Swapping side chains in a minibinder for a DNA alkylation repair protein

The target is a DNA alkylation repair protein from Bacillota, or possibly one domain of it.

Target sequence: MDKYNKMRILFEQYSNSEKAREMSKYMRNMFKFYGIPTPIRKSLYKDFLKEEKQSKQVDWNFLNQCFQDEHREFQYLVYDYLIKLNKFLSYEDISKIENYIRNKQWWDTIDFFDQELEPLG

Starting binder: QSKFARRNLSPEERQRLMDEYIEFRKEQIRKYAASPEAYEEALRELEEDYAPVDPRHLEMLDQLMDIVYELKHEYVNQ

Structure prediction before any mutation:
Amino acid sequence: MDKYNKMRILFEQYSNSEKAREMSKYMRNMFKFYGIPTPIRKSLYKDFLKEEKQSKQVDWNFLNQCFQDEHREFQYLVYDYLIKLNKFLSYEDISKIENYIRNKQWWDTIDFFDQELEPLG
Amino acid sequence: QSKFARRNLSPEERQRLMDEYIEFRKEQIRKYAASPEAYEEALRELEEDYAPVDPRHLEMLDQLMDIVYELKHEYVNQ
């Protein structure tokens, strides 16, 4: 089973329909959610991101699969992944990241990089 | 700590701020690591994360952050 489907099954196991409705309503119903609060969501893929960083390269196919998913938690994962593996980004990757940011844009994702990348420079 | 404030700093000032943050992180690891293995792992990860970076990579990250900031301004001002 590929990385995307393994993660999808994991998110489904932790989904909460009541929280999903609340999260979606807070975002003016622009996005679906599994309903996984941020502390839990980050804990679910902490070890996965650590393993991905050890590969020393970005898996863009995985990121594209995540970004296409209708659930917002997958877009949060895309950005958490890029921040975790920022040392392996190159100039050619900037346009890919810009495309992500320009798409499915809302206040929740526009602030994602400020807190995580500022310390790195 | 806005991105604009960091852009006005010389390379030496940026490195100094980064070094201060690294020392802060080392102190947190020393204080709160749950085991000797967790301590060593956290230090190793910190060192990998903040190893001296190719100046070209820093320029790339600055360019990315400029784009992110411009998109943020565009969004706020629509």

Every structure and outcome here is a prediction, and none comes from a binding measurement.

What happens when the binder's Glu48 goes to Asp and Val53 to Arg? Glu48, in helix 2, makes a backbone hydrogen bond to target Lys87, while Val53, in a loop, has no lasting contact.

Result: Computed binding goes up, and this mutant replaces the starting binder as the reference, the design that new mutants are built on and compared with. Asp48 forms salt bridges with target Lys53 and Lys87. Arg53 hydrogen-bonds to target Asn86 and lies against Lys87 and Leu120. These gains probably outweigh a lost salt bridge between binder Glu45 and target Lys50.

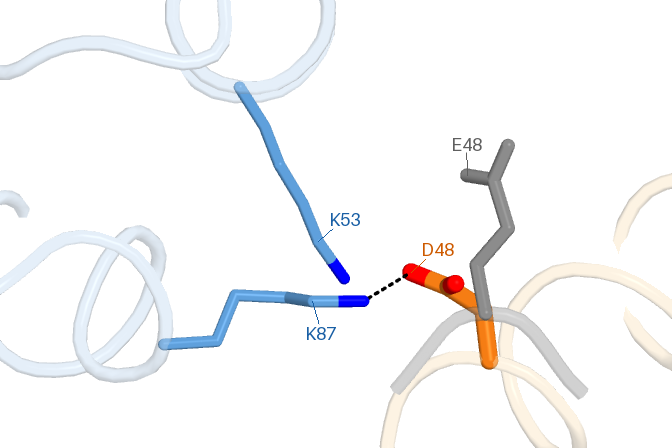
Glu48 to Asp beside target Lys53 and Lys87, with the old side chain gray, the new one orange and target residues blue. In every panel, a dashed line is a polar contact in that particular model; a bond that most other predictions lack is treated as absent in the text.

How does the binder fare with Met18 to Arg and Leu61 to Ile? Met18, in helix 1, rests on target Leu120, and Leu61, in helix 3, only grazes target Asn86.

Result: Computed binding rises, so both swaps enter the reference. Arg18 hydrogen-bonds to the backbone of target Leu120 and Gly121, and Ile61 nestles against target Leu117, Leu120 and Gly121. Together they seem to hold the end of the target chain more closely.

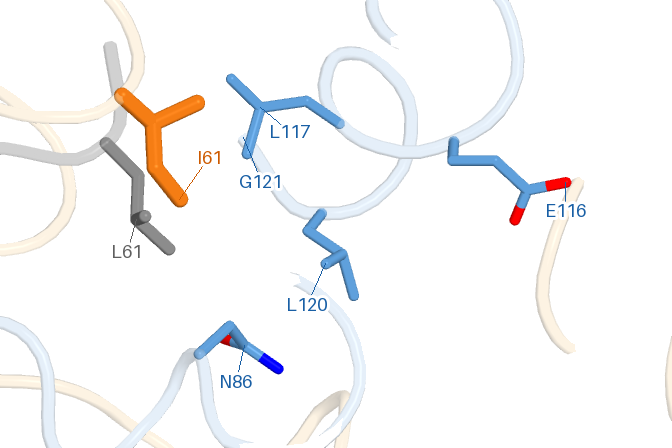
Leu61 to Ile, with target Asn86, Glu116, Leu117, Leu120 and Gly121.

What about Lys3 to Met with His57 to Phe? Binder Lys3 sits in a loop and makes no consistent contact. His57, in helix 3, hydrogen-bonds to the backbone of target Asn86.

Result: Computed binding stays about level, and the reference is unchanged. Met3 finds no partner, and Phe57 merely brushes target Asn86, Leu89 and Leu120. Phenylalanine's ring cannot supply the hydrogen bond, but binder Arg53 picks one up with target Asn86, which may compensate.

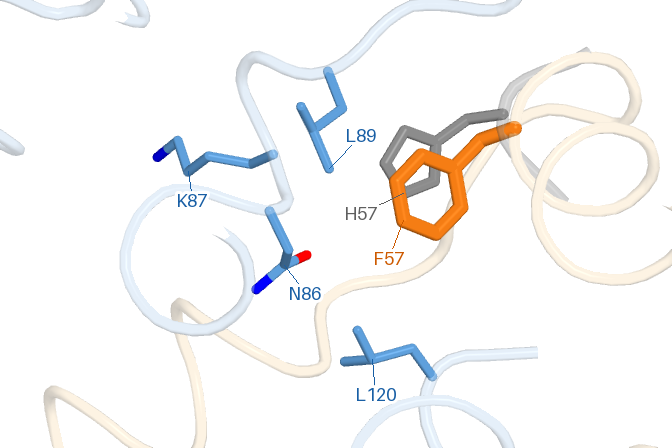
His57 to Phe, with target Asn86, Lys87, Leu89 and Leu120.

What follows from Lys3 to Leu, Asp49 to Thr, Glu59 to Phe and Ile67 to Phe? Binder Lys3 is free, and Asp49, in helix 2, touches target Leu120. In helix 3, Glu59 meets target Tyr91, and Ile67 meets target Glu98 and Arg102.

Result: Computed binding goes down sharply. The mutant cannot be placed reliably on the target, so its contacts are unknown. The new rings may crowd the face of helix 3, but no swap can be singled out.

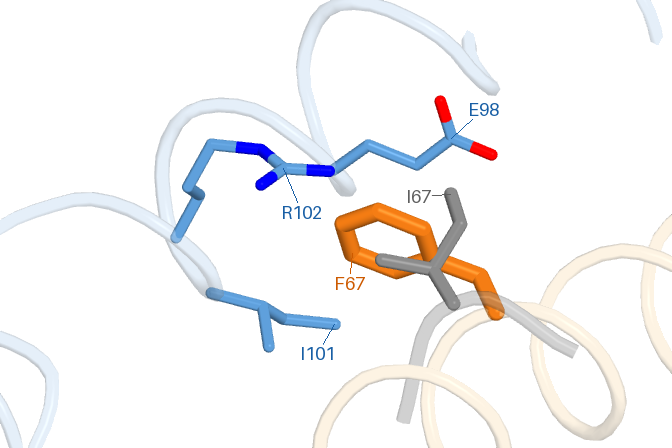
Ile67 to Phe, with target Glu98, Ile101 and Arg102.

Where do Glu41 to Asp, Glu45 to Ser, Met65 to Tyr and Tyr69 to Phe lead? The helix 2 glutamates form salt bridges with target Lys50 and Lys84, respectively. In helix 3, Met65 lies on target Leu117 and Glu118, and Tyr69 hydrogen-bonds to that same glutamate.

Result: The drop in computed binding is large, and no dependable arrangement emerges. Serine lacks the charge for a salt bridge and phenylalanine the hydroxyl for a hydrogen bond, so lost polar pairings are one plausible cause.

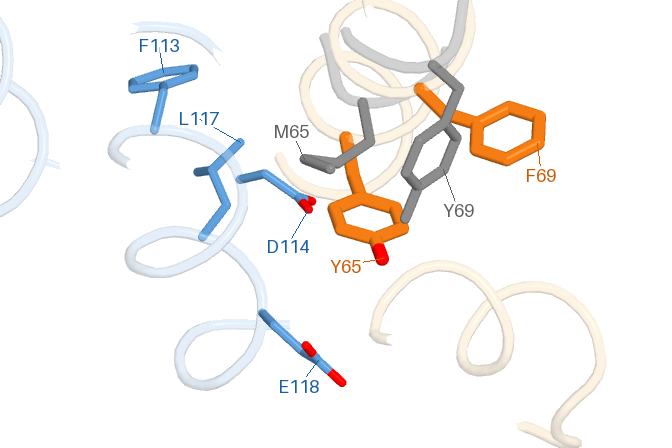
Met65 to Tyr and Tyr69 to Phe, with target Phe113, Asp114, Leu117 and Glu118.

What if Arg18 returns to Met and Arg53 goes to Ile? In the reference, binder Arg18 bonds to the backbone of target Leu120 and Gly121, while Arg53 only skims target Lys87.

Result: Computed binding falls steeply, and the binder's position becomes uncertain. Methionine cannot replace arginine's hydrogen bonds. That is a partial explanation at most, since the starting binder docks with Met18 and a similarly branched Val53.

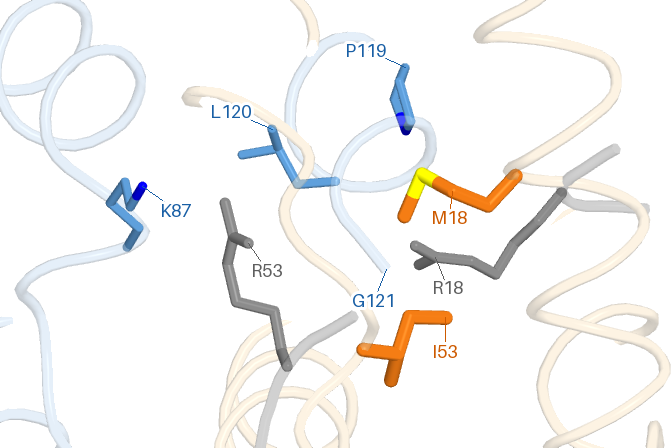
Arg18 to Met and Arg53 to Ile, with target Lys87, Pro119, Leu120 and Gly121.

How do Lys3 to His and Lys72 to Leu play out? Binder Lys3 has no regular partner. Lys72, in helix 3, leans on target Ile110 and forms a salt bridge with target Asp114.

Result: Computed binding goes far down, with no trustworthy model of the complex. Lysine offers both a hydrocarbon stem and a charged tip. Leucine offers only hydrocarbon, which makes the missing salt bridge a likely contributor.

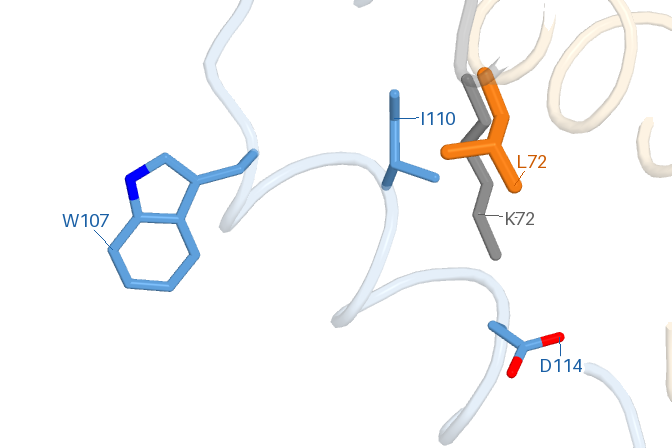
Lys72 to Leu, with target Trp107, Ile110 and Asp114.

What comes of Arg6 to Glu and Glu41 to Gln? Binder Arg6, in a loop, lies against target Pro119, and Glu41 pairs with target Lys50.

Result: Again computed binding drops heavily, and the docking is unresolved. Glu6 could bring a negative charge near target Glu118, while neutral Gln41 cannot form a salt bridge. Either might be responsible.

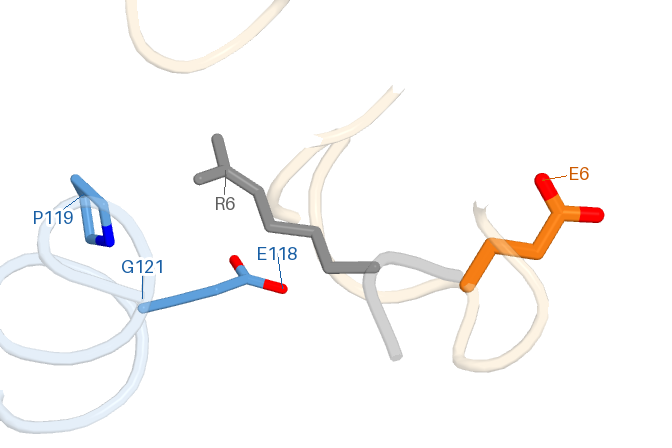
Arg6 to Glu, with the mutant laid onto the reference's pose beside target Glu118, Pro119 and Gly121.

What is the effect of Leu64 to Tyr and Lys72 to Phe? Leu64, in helix 3, fits against target Ile94, Ile97 and Leu117. Lys72 engages target Ile110 and Asp114.

Result: Computed binding goes down, and the binder docks differently. Tyr64 now lies among target Phe67, Val78, Tyr79, Leu82, Ile97, Tyr100 and Ile101, and hydrogen-bonds to the backbone of target Gln75 and Tyr79. Phe72 just reaches target Tyr91 and Ile94. The rings may fit the original site poorly, and a well-surrounded side chain does not guarantee a better complex.

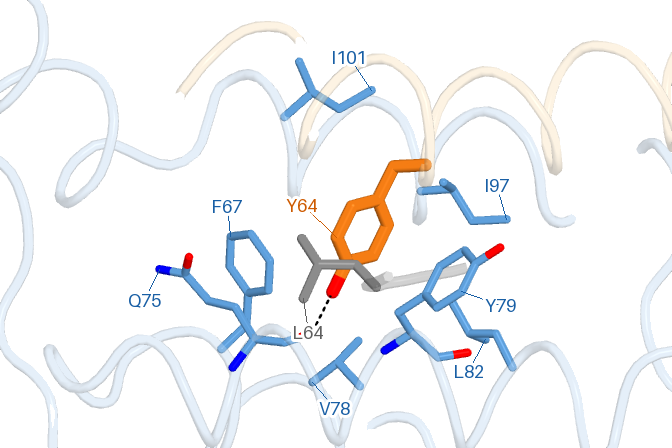
Leu64 to Tyr, with the old binder laid onto the new pose beside target Phe67, Gln75, Val78, Tyr79, Leu82, Ile97 and Ile101.

How about Arg6 to Gln with Arg53 to Tyr? These binder loop arginines touch target Pro119 and, lightly, target Lys87, respectively.

Result: Computed binding declines a long way. Tyr53 hydrogen-bonds to the backbone of target Gly121, but Gln6 loses touch with the target. Binder Tyr50 also lets go of target Pro119, and Asp49 of target Leu120, suggesting a looser hold on the target's tail.

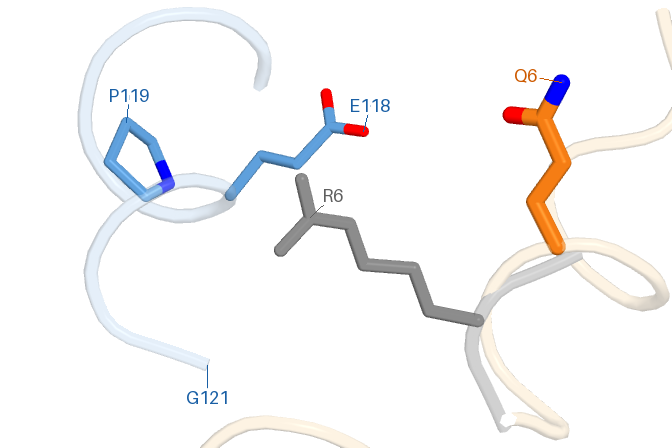
Arg6 to Gln, with target Glu118, Pro119 and Gly121.

What do Lys3 to Tyr and Tyr21 to Trp do? Binder Lys3 is unengaged, and Tyr21, in helix 1, rests on target Pro119.

Result: This mutant's computed binding goes down. Tyr3 grazes target Glu118, and Trp21 keeps the proline contact. However, binder Tyr50 loses its hydrogen bond to the backbone of target Pro119, and Asp49 leaves target Leu120. Perhaps the larger ring nudges the tail aside.

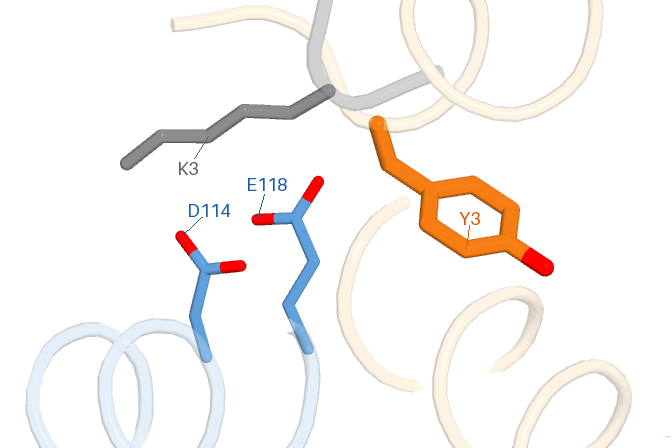
Lys3 to Tyr, with target Asp114 and Glu118.

What happens with Glu45 to Asp, Arg56 to Glu, His57 to Gln and Tyr75 to Leu? Binder Glu45 pairs with target Lys84. In helix 3, Arg56 touches target Tyr91 and pairs with Glu92, and His57 bonds to the backbone of target Asn86. Tyr75 lies against target Gln105 and Trp107, hydrogen-bonding to the glutamine.

Result: Computed binding goes up greatly, and this mutant becomes the reference. Asp45 forms salt bridges with target Lys53 and Lys84, and Glu56 stays against target Tyr91. Gln57 hydrogen-bonds to the backbone of target Asn86, Lys87 and Leu89. Leu75 settles against target Trp106, Trp107 and Ile110. An amide suits exposed backbone and leucine suits a greasy patch, so both probably help, though the credit belongs to the set.

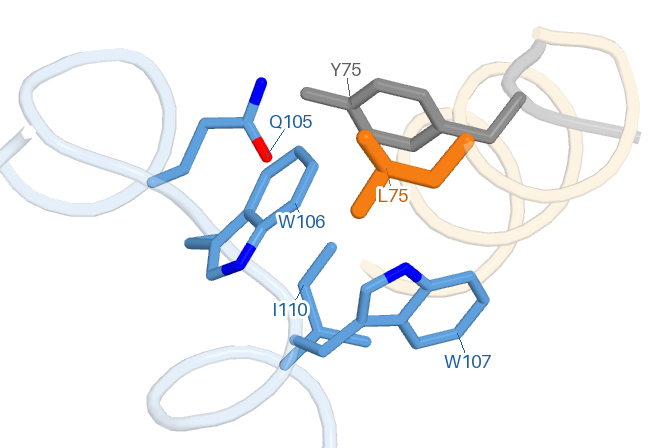
Tyr75 to Leu, with target Gln105, Trp106, Trp107 and Ile110.

How does the binder respond to Arg53 to Leu, Gln57 to Glu, Leu71 to Val and Val76 to Ala? Arg53 now hydrogen-bonds to target Asn86 and the Leu120 backbone, though it sits near the like charge of target Lys87. Gln57 holds the backbone of target Asn86, Lys87 and Leu89. In helix 3, Leu71 touches target Ile101 and Arg102, and Val76 touches target Trp107.

Result: Down goes computed binding. Val71 and Ala76 keep those partners, with Val71 also reaching target Gln105 and Ile110. Leu53 rests on target Lys87, which Glu57 hardly meets. Neither side chain is a hydrogen-bond donor here, and the vanished bonds are the likeliest cause.

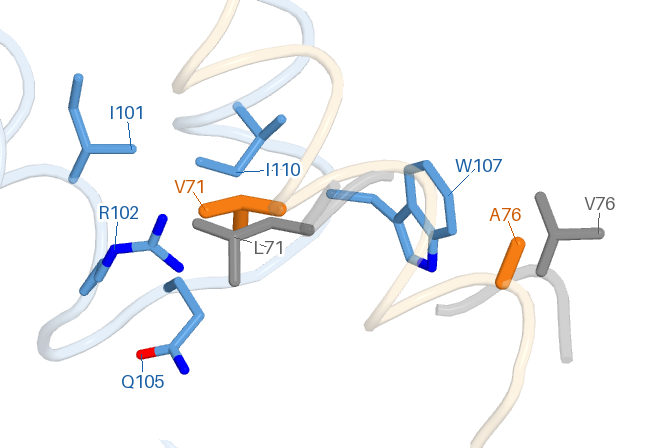
Leu71 to Val and Val76 to Ala, with target Ile101, Arg102, Gln105, Trp107 and Ile110.

What about Asp45 to Glu, Gln57 to Phe, Met65 to Lys and Ile67 to Val? Binder Asp45 pairs with target Lys53 and Lys84, and Gln57 bonds to the target backbone around Lys87. Met65 covers target Phe113, Leu117 and Glu118, and Ile67 meets target Glu98 and Arg102.

Result: Computed binding falls by a wide margin. Glu45 keeps only target Lys84, Phe57 simply leans on target Asn86, and Val67 retains isoleucine's partners. Lys65 gains a salt bridge with target Glu118 but leaves Phe113. Phe57 was tolerated earlier in place of histidine, but here it displaces glutamine's richer bonding, which may cost more.

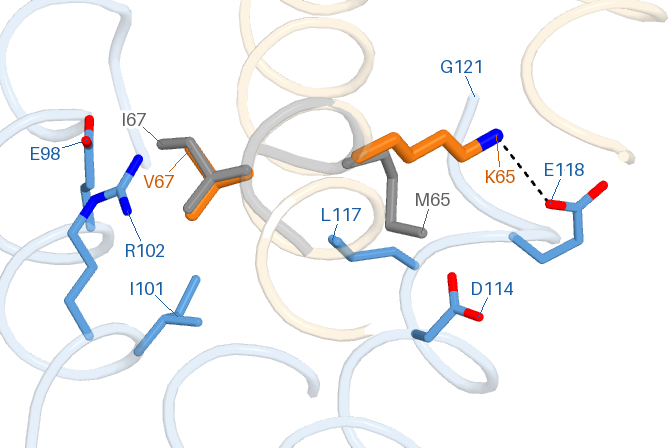
Met65 to Lys and Ile67 to Val, with target Glu98, Ile101, Arg102, Asp114, Leu117, Glu118 and Gly121.

What follows from Lys3 to Arg and Gln63 to Arg? Binder Lys3 still lacks a partner. Gln63, in helix 3, lies against target Tyr91 and Ile94 and hydrogen-bonds to the tyrosine.

Result: Computed binding goes down markedly. Arg3 remains unengaged, while Arg63 keeps target Ile94 but loses Tyr91. That points toward position 63, although the swap is not tested alone.

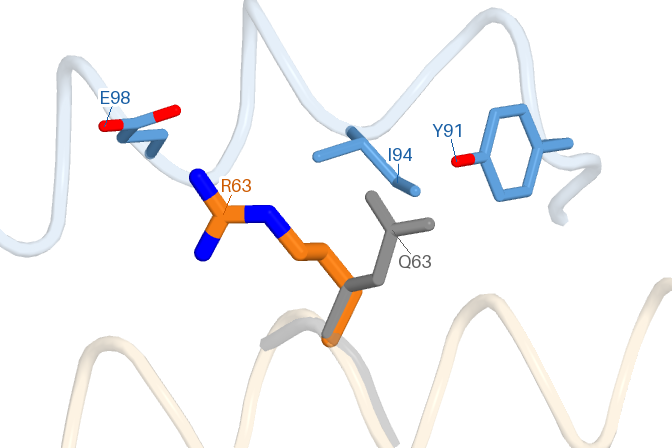
Gln63 to Arg, with target Tyr91, Ile94 and Glu98.

Where do Asp45 to Gly, Ala51 to Ile, Gln63 to Ala and Leu71 to Phe take the binder? Asp45 pairs with target Lys53 and Lys84, and Ala51, in a loop, makes a backbone hydrogen bond to target Lys87. Gln63 engages target Tyr91 and Ile94, and Leu71 target Ile101 and Arg102.

Result: Computed binding ends up far lower. Gly45 and Ile51 make no lasting contact, Ala63 only brushes target Ile94, and Phe71 shifts to target Gln105, Trp106 and Ile110. Losses spread along the interface probably add up.

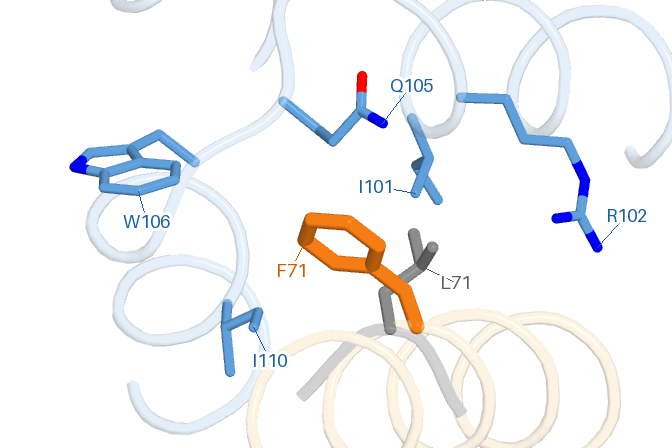
Leu71 to Phe, with target Ile101, Arg102, Gln105, Trp106 and Ile110.

The best design is therefore the current reference, with a confidently modelled interface and computed binding far above the start. It carries Met18 to Arg, Glu45 to Asp, Glu48 to Asp, Val53 to Arg, Arg56 to Glu, His57 to Gln, Leu61 to Ile and Tyr75 to Leu.

Final binder: QSKFARRNLSPEERQRLRDEYIEFRKEQIRKYAASPEAYEEALRDLEDDYAPRDPEQLEMIDQLMDIVYELKHELVNQ

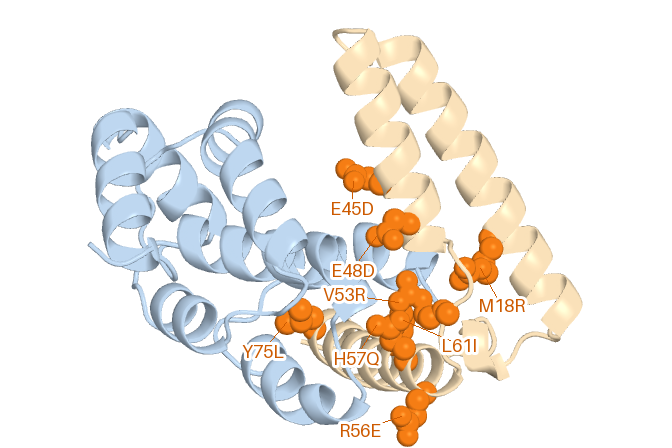
The whole final complex, with the target pale blue, the binder pale orange and side chains that differ from the start as orange spheres.

What does this target want from a binder? Since the swaps come in groups, preferences at single positions are inferences. The predictions favor a nonpolar, nonaromatic face on helix 3: binder Met60, Ile61, Leu64, Met65, Ile67, Val68, Leu71 and Leu75, covering a target surface that includes Ile94, Ile97, Ile101, Trp107, Ile110, Phe113 and Leu117. Along its edges they favor binder Gln57 for the target backbone around Lys87, Gln63 for target Tyr91 and Lys72 for target Asp114.

They also favor acids at binder positions 41, 45 and 48, facing target Lys50, Lys53 and Lys84. Binder Arg6, Arg18, Tyr21, Tyr50 and Arg53 hold the target's tail, from Glu118 to Gly121, through packing and hydrogen bonds. The predictions argue against new aromatic rings at binder positions 64, 65, 67, 71 and 72, and against giving up these arginines, acids and glutamines. Binder position 3 offers little contact with any side chain tried.